Designing a minibinder against a Paenibacillus HNH nuclease domain-containing protein

Our target came from a Paenibacillus HNH nuclease domain-containing protein: MKNKFNIRGEITAIYVSSSEGIIETLIDTKSLEILNEFNGTFRASWNKNTKSYYVLGYDRSLGPSKNVMLHRYLTAAMDGLVVDHINHDTLDNRLVNLRVVTQSENVRNPDLKKRISKFPGVTWYENKGKWRAKRRVNGKSHHLGYFANWDDAVEAVKKFDVIISGPIAEQRQAL

The starting binder had 72 residues in three helices: MSRRERREAREKLEAYSIILAEIAKENPERFAELRRAFRRWIRAYRRGEPFDEPQRIFERKLEEYLEEIEEQ

Folding the sequences together gives this model.
Amino acid sequence: MKNKFNIRGEITAIYVSSSEGIIETLIDTKSLEILNEFNGTFRASWNKNTKSYYVLGYDRSLGPSKNVMLHRYLTAAMDGLVVDHINHDTLDNRLVNLRVVTQSENVRNPDLKKRISKFPGVTWYENKGKWRAKRRVNGKSHHLGYFANWDDAVEAVKKFDVIISGPIAEQRQAL
Amino acid sequence: MSRRERREAREKLEAYSIILAEIAKENPERFAELRRAFRRWIRAYRRGEPFDEPQRIFERKLEEYLEEIEEQ
């Protein structure tokens, strides 16, 4: 990354150009290691639909589209997924403020009947005010994360089942 | 790699993207290591190159991390 920045302890401010002059976007200081691989300059672009700045940059080595959103670059989100700013501050690009979700309305708008029923591996942690996703495989317990939304915790468990079971979980349907 | 293998890899890449974003909140330093391996797999996938080795490397690193946190 070619931008000037100011390290402020565990948080770093990156200076980015915008239509209203130089502004700041926040990252974790540890994210500087990630951004060291980016061969370009980030800038802030106004999005009329969200009425907010988004930070994006241009790096020819990343492919033909050439522009990449900072929050997508930091999370390494696969194409077709949405990366959200949890606190709705699109200039706050600390990892704690980012989440990766599917665009599918079916996943984000879960059936109420399914939400009412318990889902194995998803439990509410009252002291965190969050859902914990956990899966036990071959006598080993796997902590998959804490989630504000029940749907995200369920999705993490479902995706983990596909991953950990590999060919077995994706075995062709019985013929 | 075949169309079926690419579709299966795509589904895994999507699932892992969601999981990695949660790991990033819990352990930013370990996330950076996992992210590097994950991006190598994504890059090979996007380029239509063989991706079985970068996938295997990432999945091994992820399993090591998950086992580590379960022991604590």

At the site, binder helix 1 ran from the target's M78 loop past its V100 strand, while helix 2 lay against target I34 and Y73 through A76. All structures and binding outcomes here were predicted by computer, never measured. Each variant was built on and compared with the best design so far, the parent sequence.

A15W/R35M on the binder sent predicted binding far below the parent's. Binder R35 had hydrogen-bonded to the backbone of target Y73 and L74, which methionine's side chain could not do, and binder R39 recovered only the Y73 bond. The pose shifted, with position 15 leaving target K159 and I163 for V107.

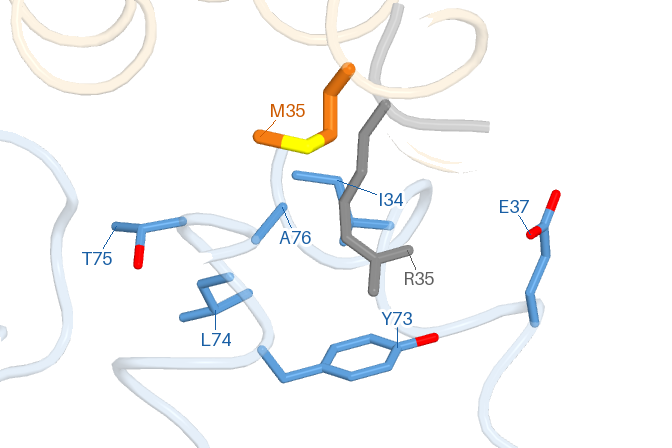
R35M beside target Y73, L74 and A76, with the old side chain gray, the new one orange and target residues blue. Only one of the repeated predictions is pictured each time, with dashes for its possible hydrogen bonds; the text follows the consensus of the predictions, so the two can differ.

Let's talk about R35K/E70K. It badly hurt predicted binding. Lysine kept the charge at 35 but lacked arginine's branched hydrogen-bonding tip, and it reversed the charge at 70, formerly against target S141 through H143. No reliable pose emerged to show which mattered.

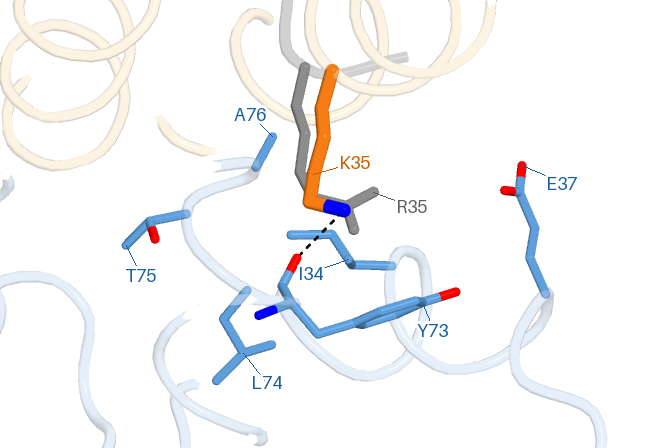
R35K near target I34, Y73 and L74.

The A24G/A32N variant showed better predicted binding and became the parent sequence. Where alanine had only grazed the target, N32 hydrogen-bonded to target E33 and the K30 backbone and rested against I34. In the shifted pose, these gains may have outweighed G24's fainter contact with target L95.

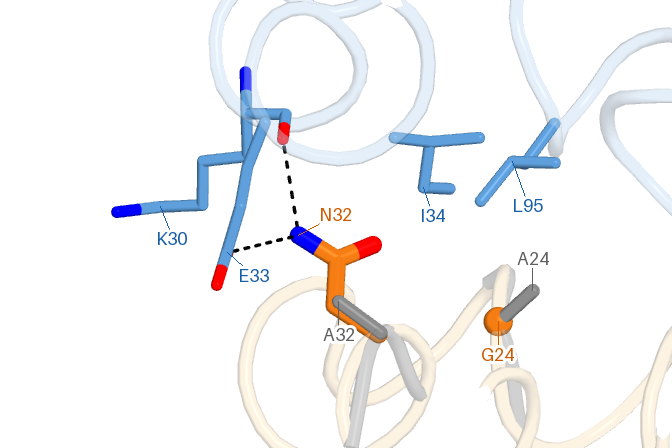
A24G/A32N with target K30, E33, I34 and L95, the old binder overlaid on the new pose.

Once Y16S/E63R was made, the binder was predicted to grip about as tightly as its parent, which stayed. Position 16 lost its contact with target L112, and position 63 its salt bridge to target R115, suggesting that both were dispensable.

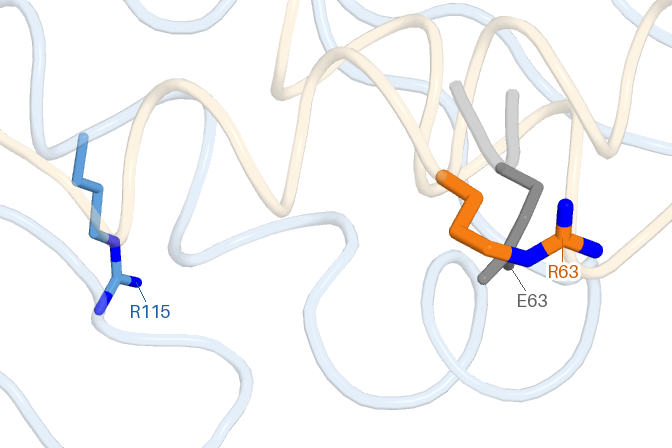
E63R and target R115.

What P28Y/R35F did, basically, was sharply reduce predicted binding. Y28 added contacts with target S31 and L95, but F35's ring could not replace arginine's backbone hydrogen bonds. Binder F31 also slipped off target I34 and T75, plausibly adding to the cost.

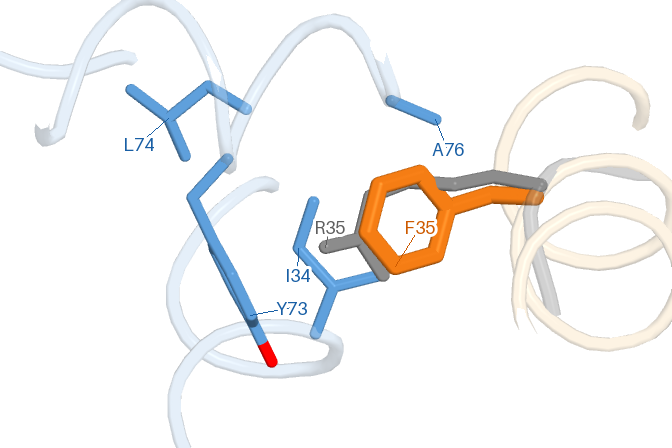
R35F with target I34, Y73 and A76, the old binder overlaid on the new pose.

N32A/R35Y gave a worse binder in the prediction. Alanine surrendered N32's hydrogen bonds, while tyrosine kept the backbone bond to target Y73 but not L74. The ring's extra packing apparently fell short of compensating.

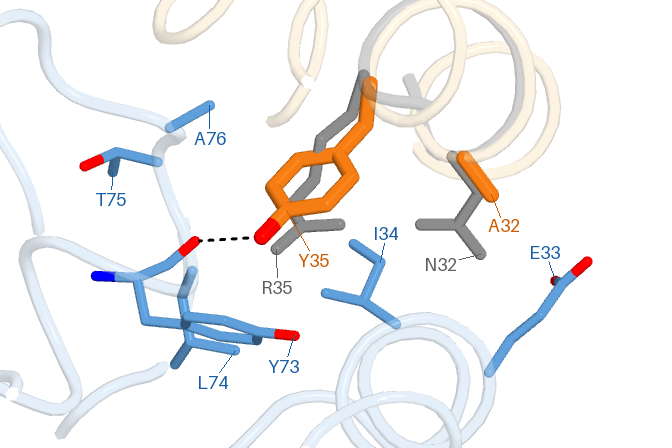
N32A/R35Y with target E33, Y73 and L74, the old binder overlaid on the new pose.

With E14I/F31M, computed binding fell steeply. I14 still lay against target M78 and L81, but M31 had no lasting contact where phenylalanine had nestled among target I34, L74, T75 and L95. The missing ring seemed the likelier cause, though it was not tested alone.

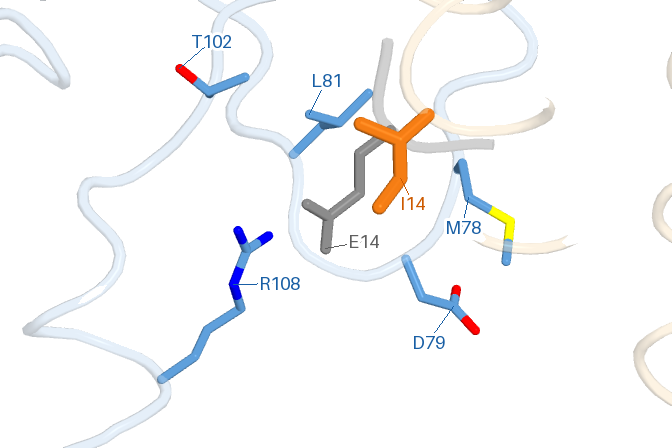
E14I beside target M78 and L81.

Now take R36K/I69V. It hardly changed predicted binding and was not kept. Position 36 lost salt bridges to target E33 and E37, and position 69 moved from target K118 to H143. New helix 1 contacts in the shifted pose may have compensated.

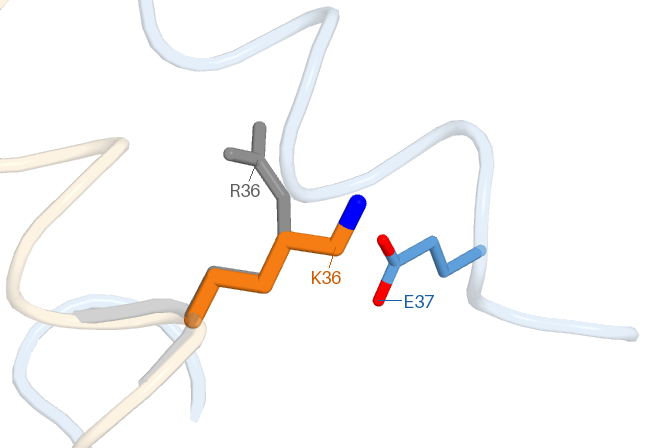
R36K with target E37, the old binder overlaid on the new pose.

The G24F/K25M variant showed much poorer predicted binding. F24 reached target L95 and L98, but M25 lost lysine's contact with target V96 and its hydrogen bond to the L98 backbone. Binder I18 also left target V100, so added bulk, the lost bond or both may have displaced helix 1.

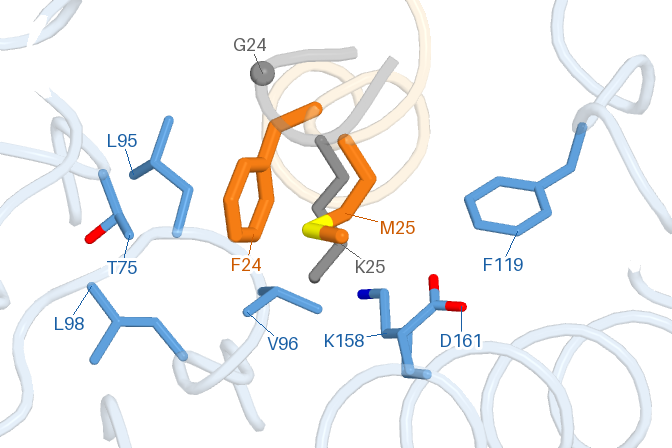
G24F/K25M with target L95, V96 and L98.

With E14Q/I18K in place, the modelled grip was about the same, and the parent stayed. Both positions kept their packing, while Q14 added a hydrogen bond to the target's D79 backbone and K18 reached target T102. Why these additions brought no gain was unclear.

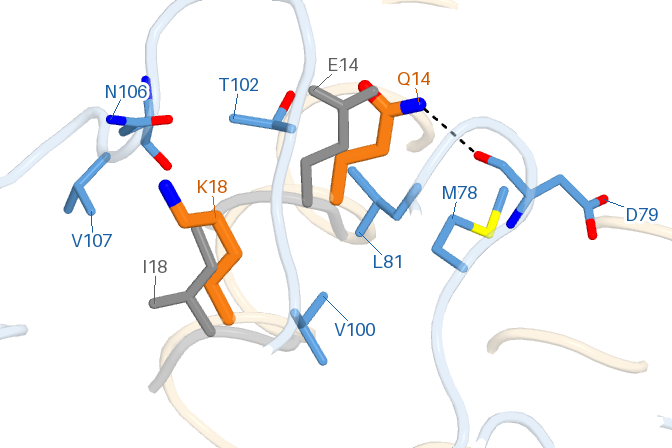
E14Q/I18K near target M78, D79, V100 and T102.

What E11D/E29A did was leave predicted binding, and the parent, as they were. D11 gained a salt bridge to target R108 while A29 gave one up at target K30, perhaps an even trade.

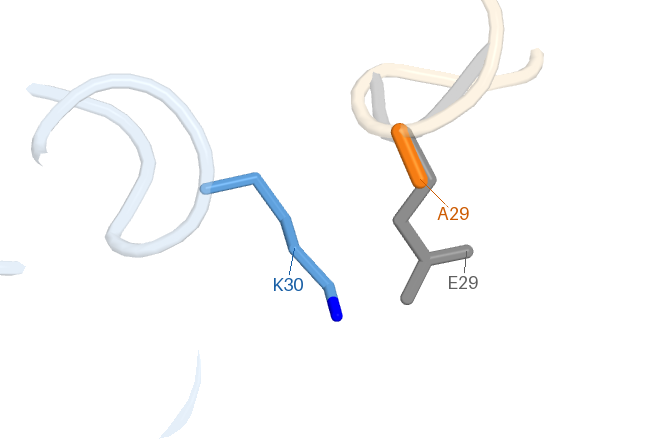
E29A with target K30, the old binder overlaid on the new pose.

E14M/S17W made a far worse predicted binder, with no dependable pose. E14 had rested on target M78 and L81, and little S17 had hydrogen-bonded to the M78 backbone. Tryptophan may have been too large to sit so near that loop.

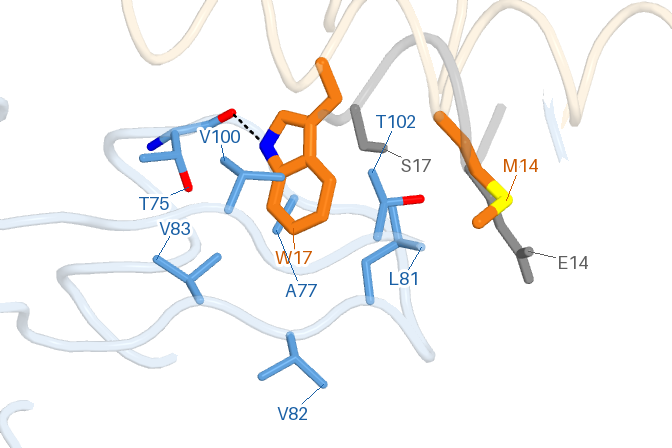
E14M/S17W near target A77, L81 and V100.

K25Q/P28V raised predicted binding and became the parent sequence. Glutamine preserved the contact with target V96 and the hydrogen bond to the L98 backbone, without needing a charge. Valine extended proline's contact with target K30 to target D28 and L95. That broader packing may explain the gain, although the substitutions were never separated.

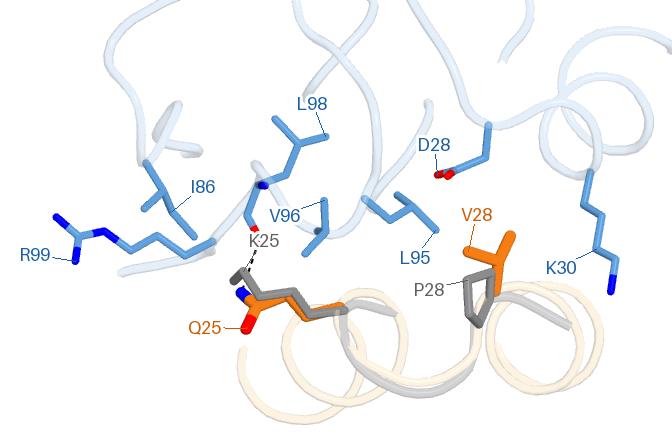
K25Q/P28V with target K30, L95, V96 and L98, the old binder overlaid on the new pose.

Let's turn to A21S/E71D. It made little difference to predicted binding and was set aside. S21 stayed against target V100 and added a hydrogen bond to its backbone. D71, unlike the unengaged glutamate, formed a salt bridge with target K134. Such polar contacts may only have repaid the cost of shedding water.

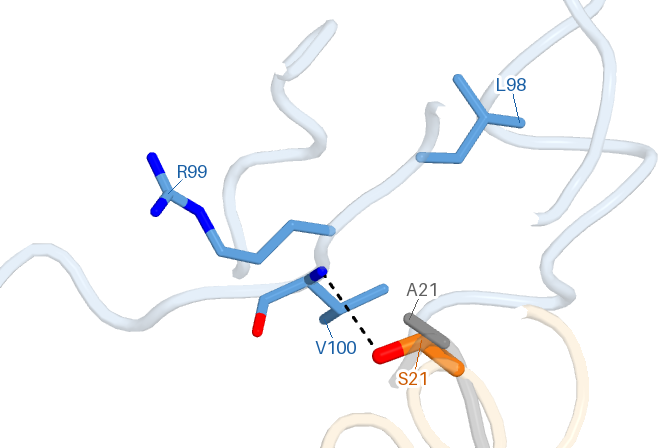
A21S beside target L98, R99 and V100.

The I19F/Q25L variant showed far weaker computed binding. F19 kept target I116 and added W150, while L25 kept target V96 and added F119 and K158. Leucine, however, lost the bond to the target's L98 backbone, as methionine had, suggesting that this bond mattered more than extra packing.

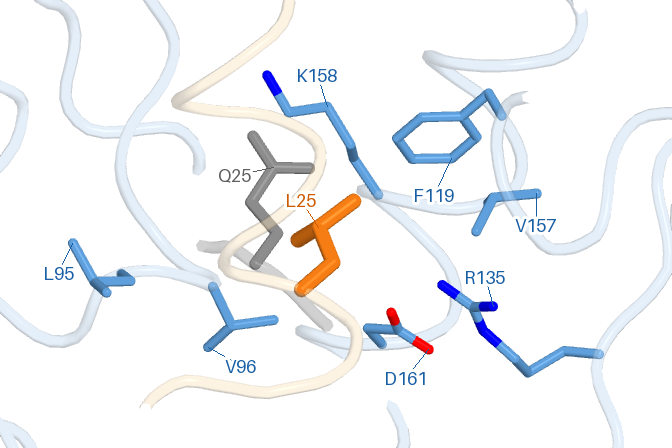
Q25L with target V96, F119 and K158, the old binder overlaid on the new pose.

Once R35G/I69M was made, the expected grip roughly matched that of the parent, which was retained. Both positions lost their steady contacts, but the pose shifted and binder R39 took over R35's packing on target I34 and its backbone bonds to Y73 and L74. Glycine may have left room for a rescue that larger replacements obstructed.

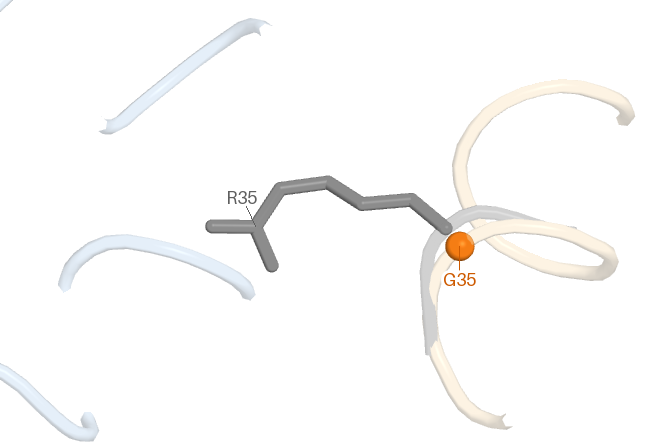
R35G, the old binder overlaid on the new pose, with no target residue near enough to draw.

E14M/I42R essentially left predicted binding as it was, and was not carried forward. M14 kept glutamate's contacts with target M78 and L81. R42 stayed on M78 and added backbone bonds to target A76 and A77, perhaps offset by binder R10 releasing target M78 and D79. Tolerance of M14 here pointed to S17W as the earlier problem.

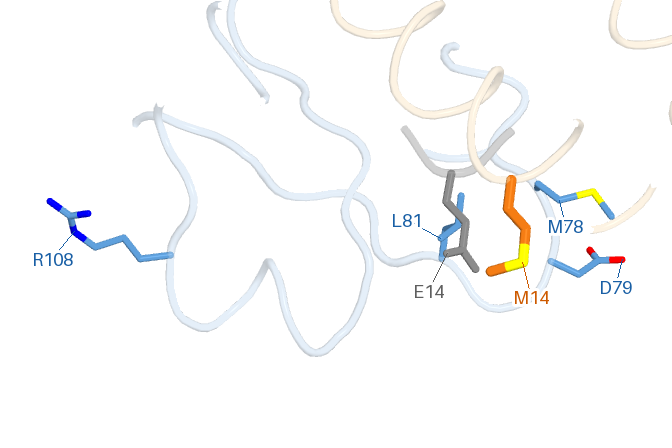
E14M near target M78, D79 and L81.

The best design overall carried A24G/K25Q/P28V/A32N, with a confidently modelled interface and better predicted binding than the start: MSRRERREAREKLEAYSIILAEIGQENVERFNELRRAFRRWIRAYRRGEPFDEPQRIFERKLEEYLEEIEEQ

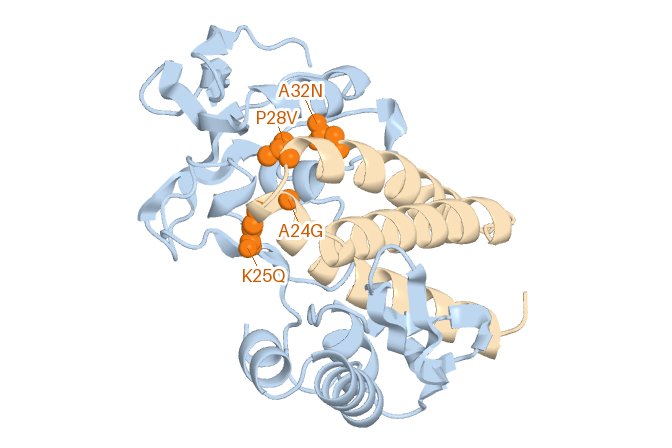
The final complex, with the target pale blue, the binder pale orange and side chains that differ from the start as orange spheres.

So what did this target want? The predictions favored hydrogen bonds to its exposed backbone, surrounded by close packing. On the binder, that meant a donor at 25, glutamine or lysine, for target L98, and an arginine reaching both target Y73 and L74, normally from 35. They also favored phenylalanine at 31 in the hydrophobic patch, a small polar residue at 17, and probably valine at 28 and asparagine at 32. Binder L13, E14, I42 and Y45 covered target M78, with some latitude at 14 and 42.

The changes to avoid, by these predictions, were bulk at 17, loss of the ring at 31, hydrophobic replacements at 25, and methionine, lysine or aromatics at 35. Peripheral salt bridges seemed to matter little. Because substitutions always came in pairs, each of these preferences remained an inference.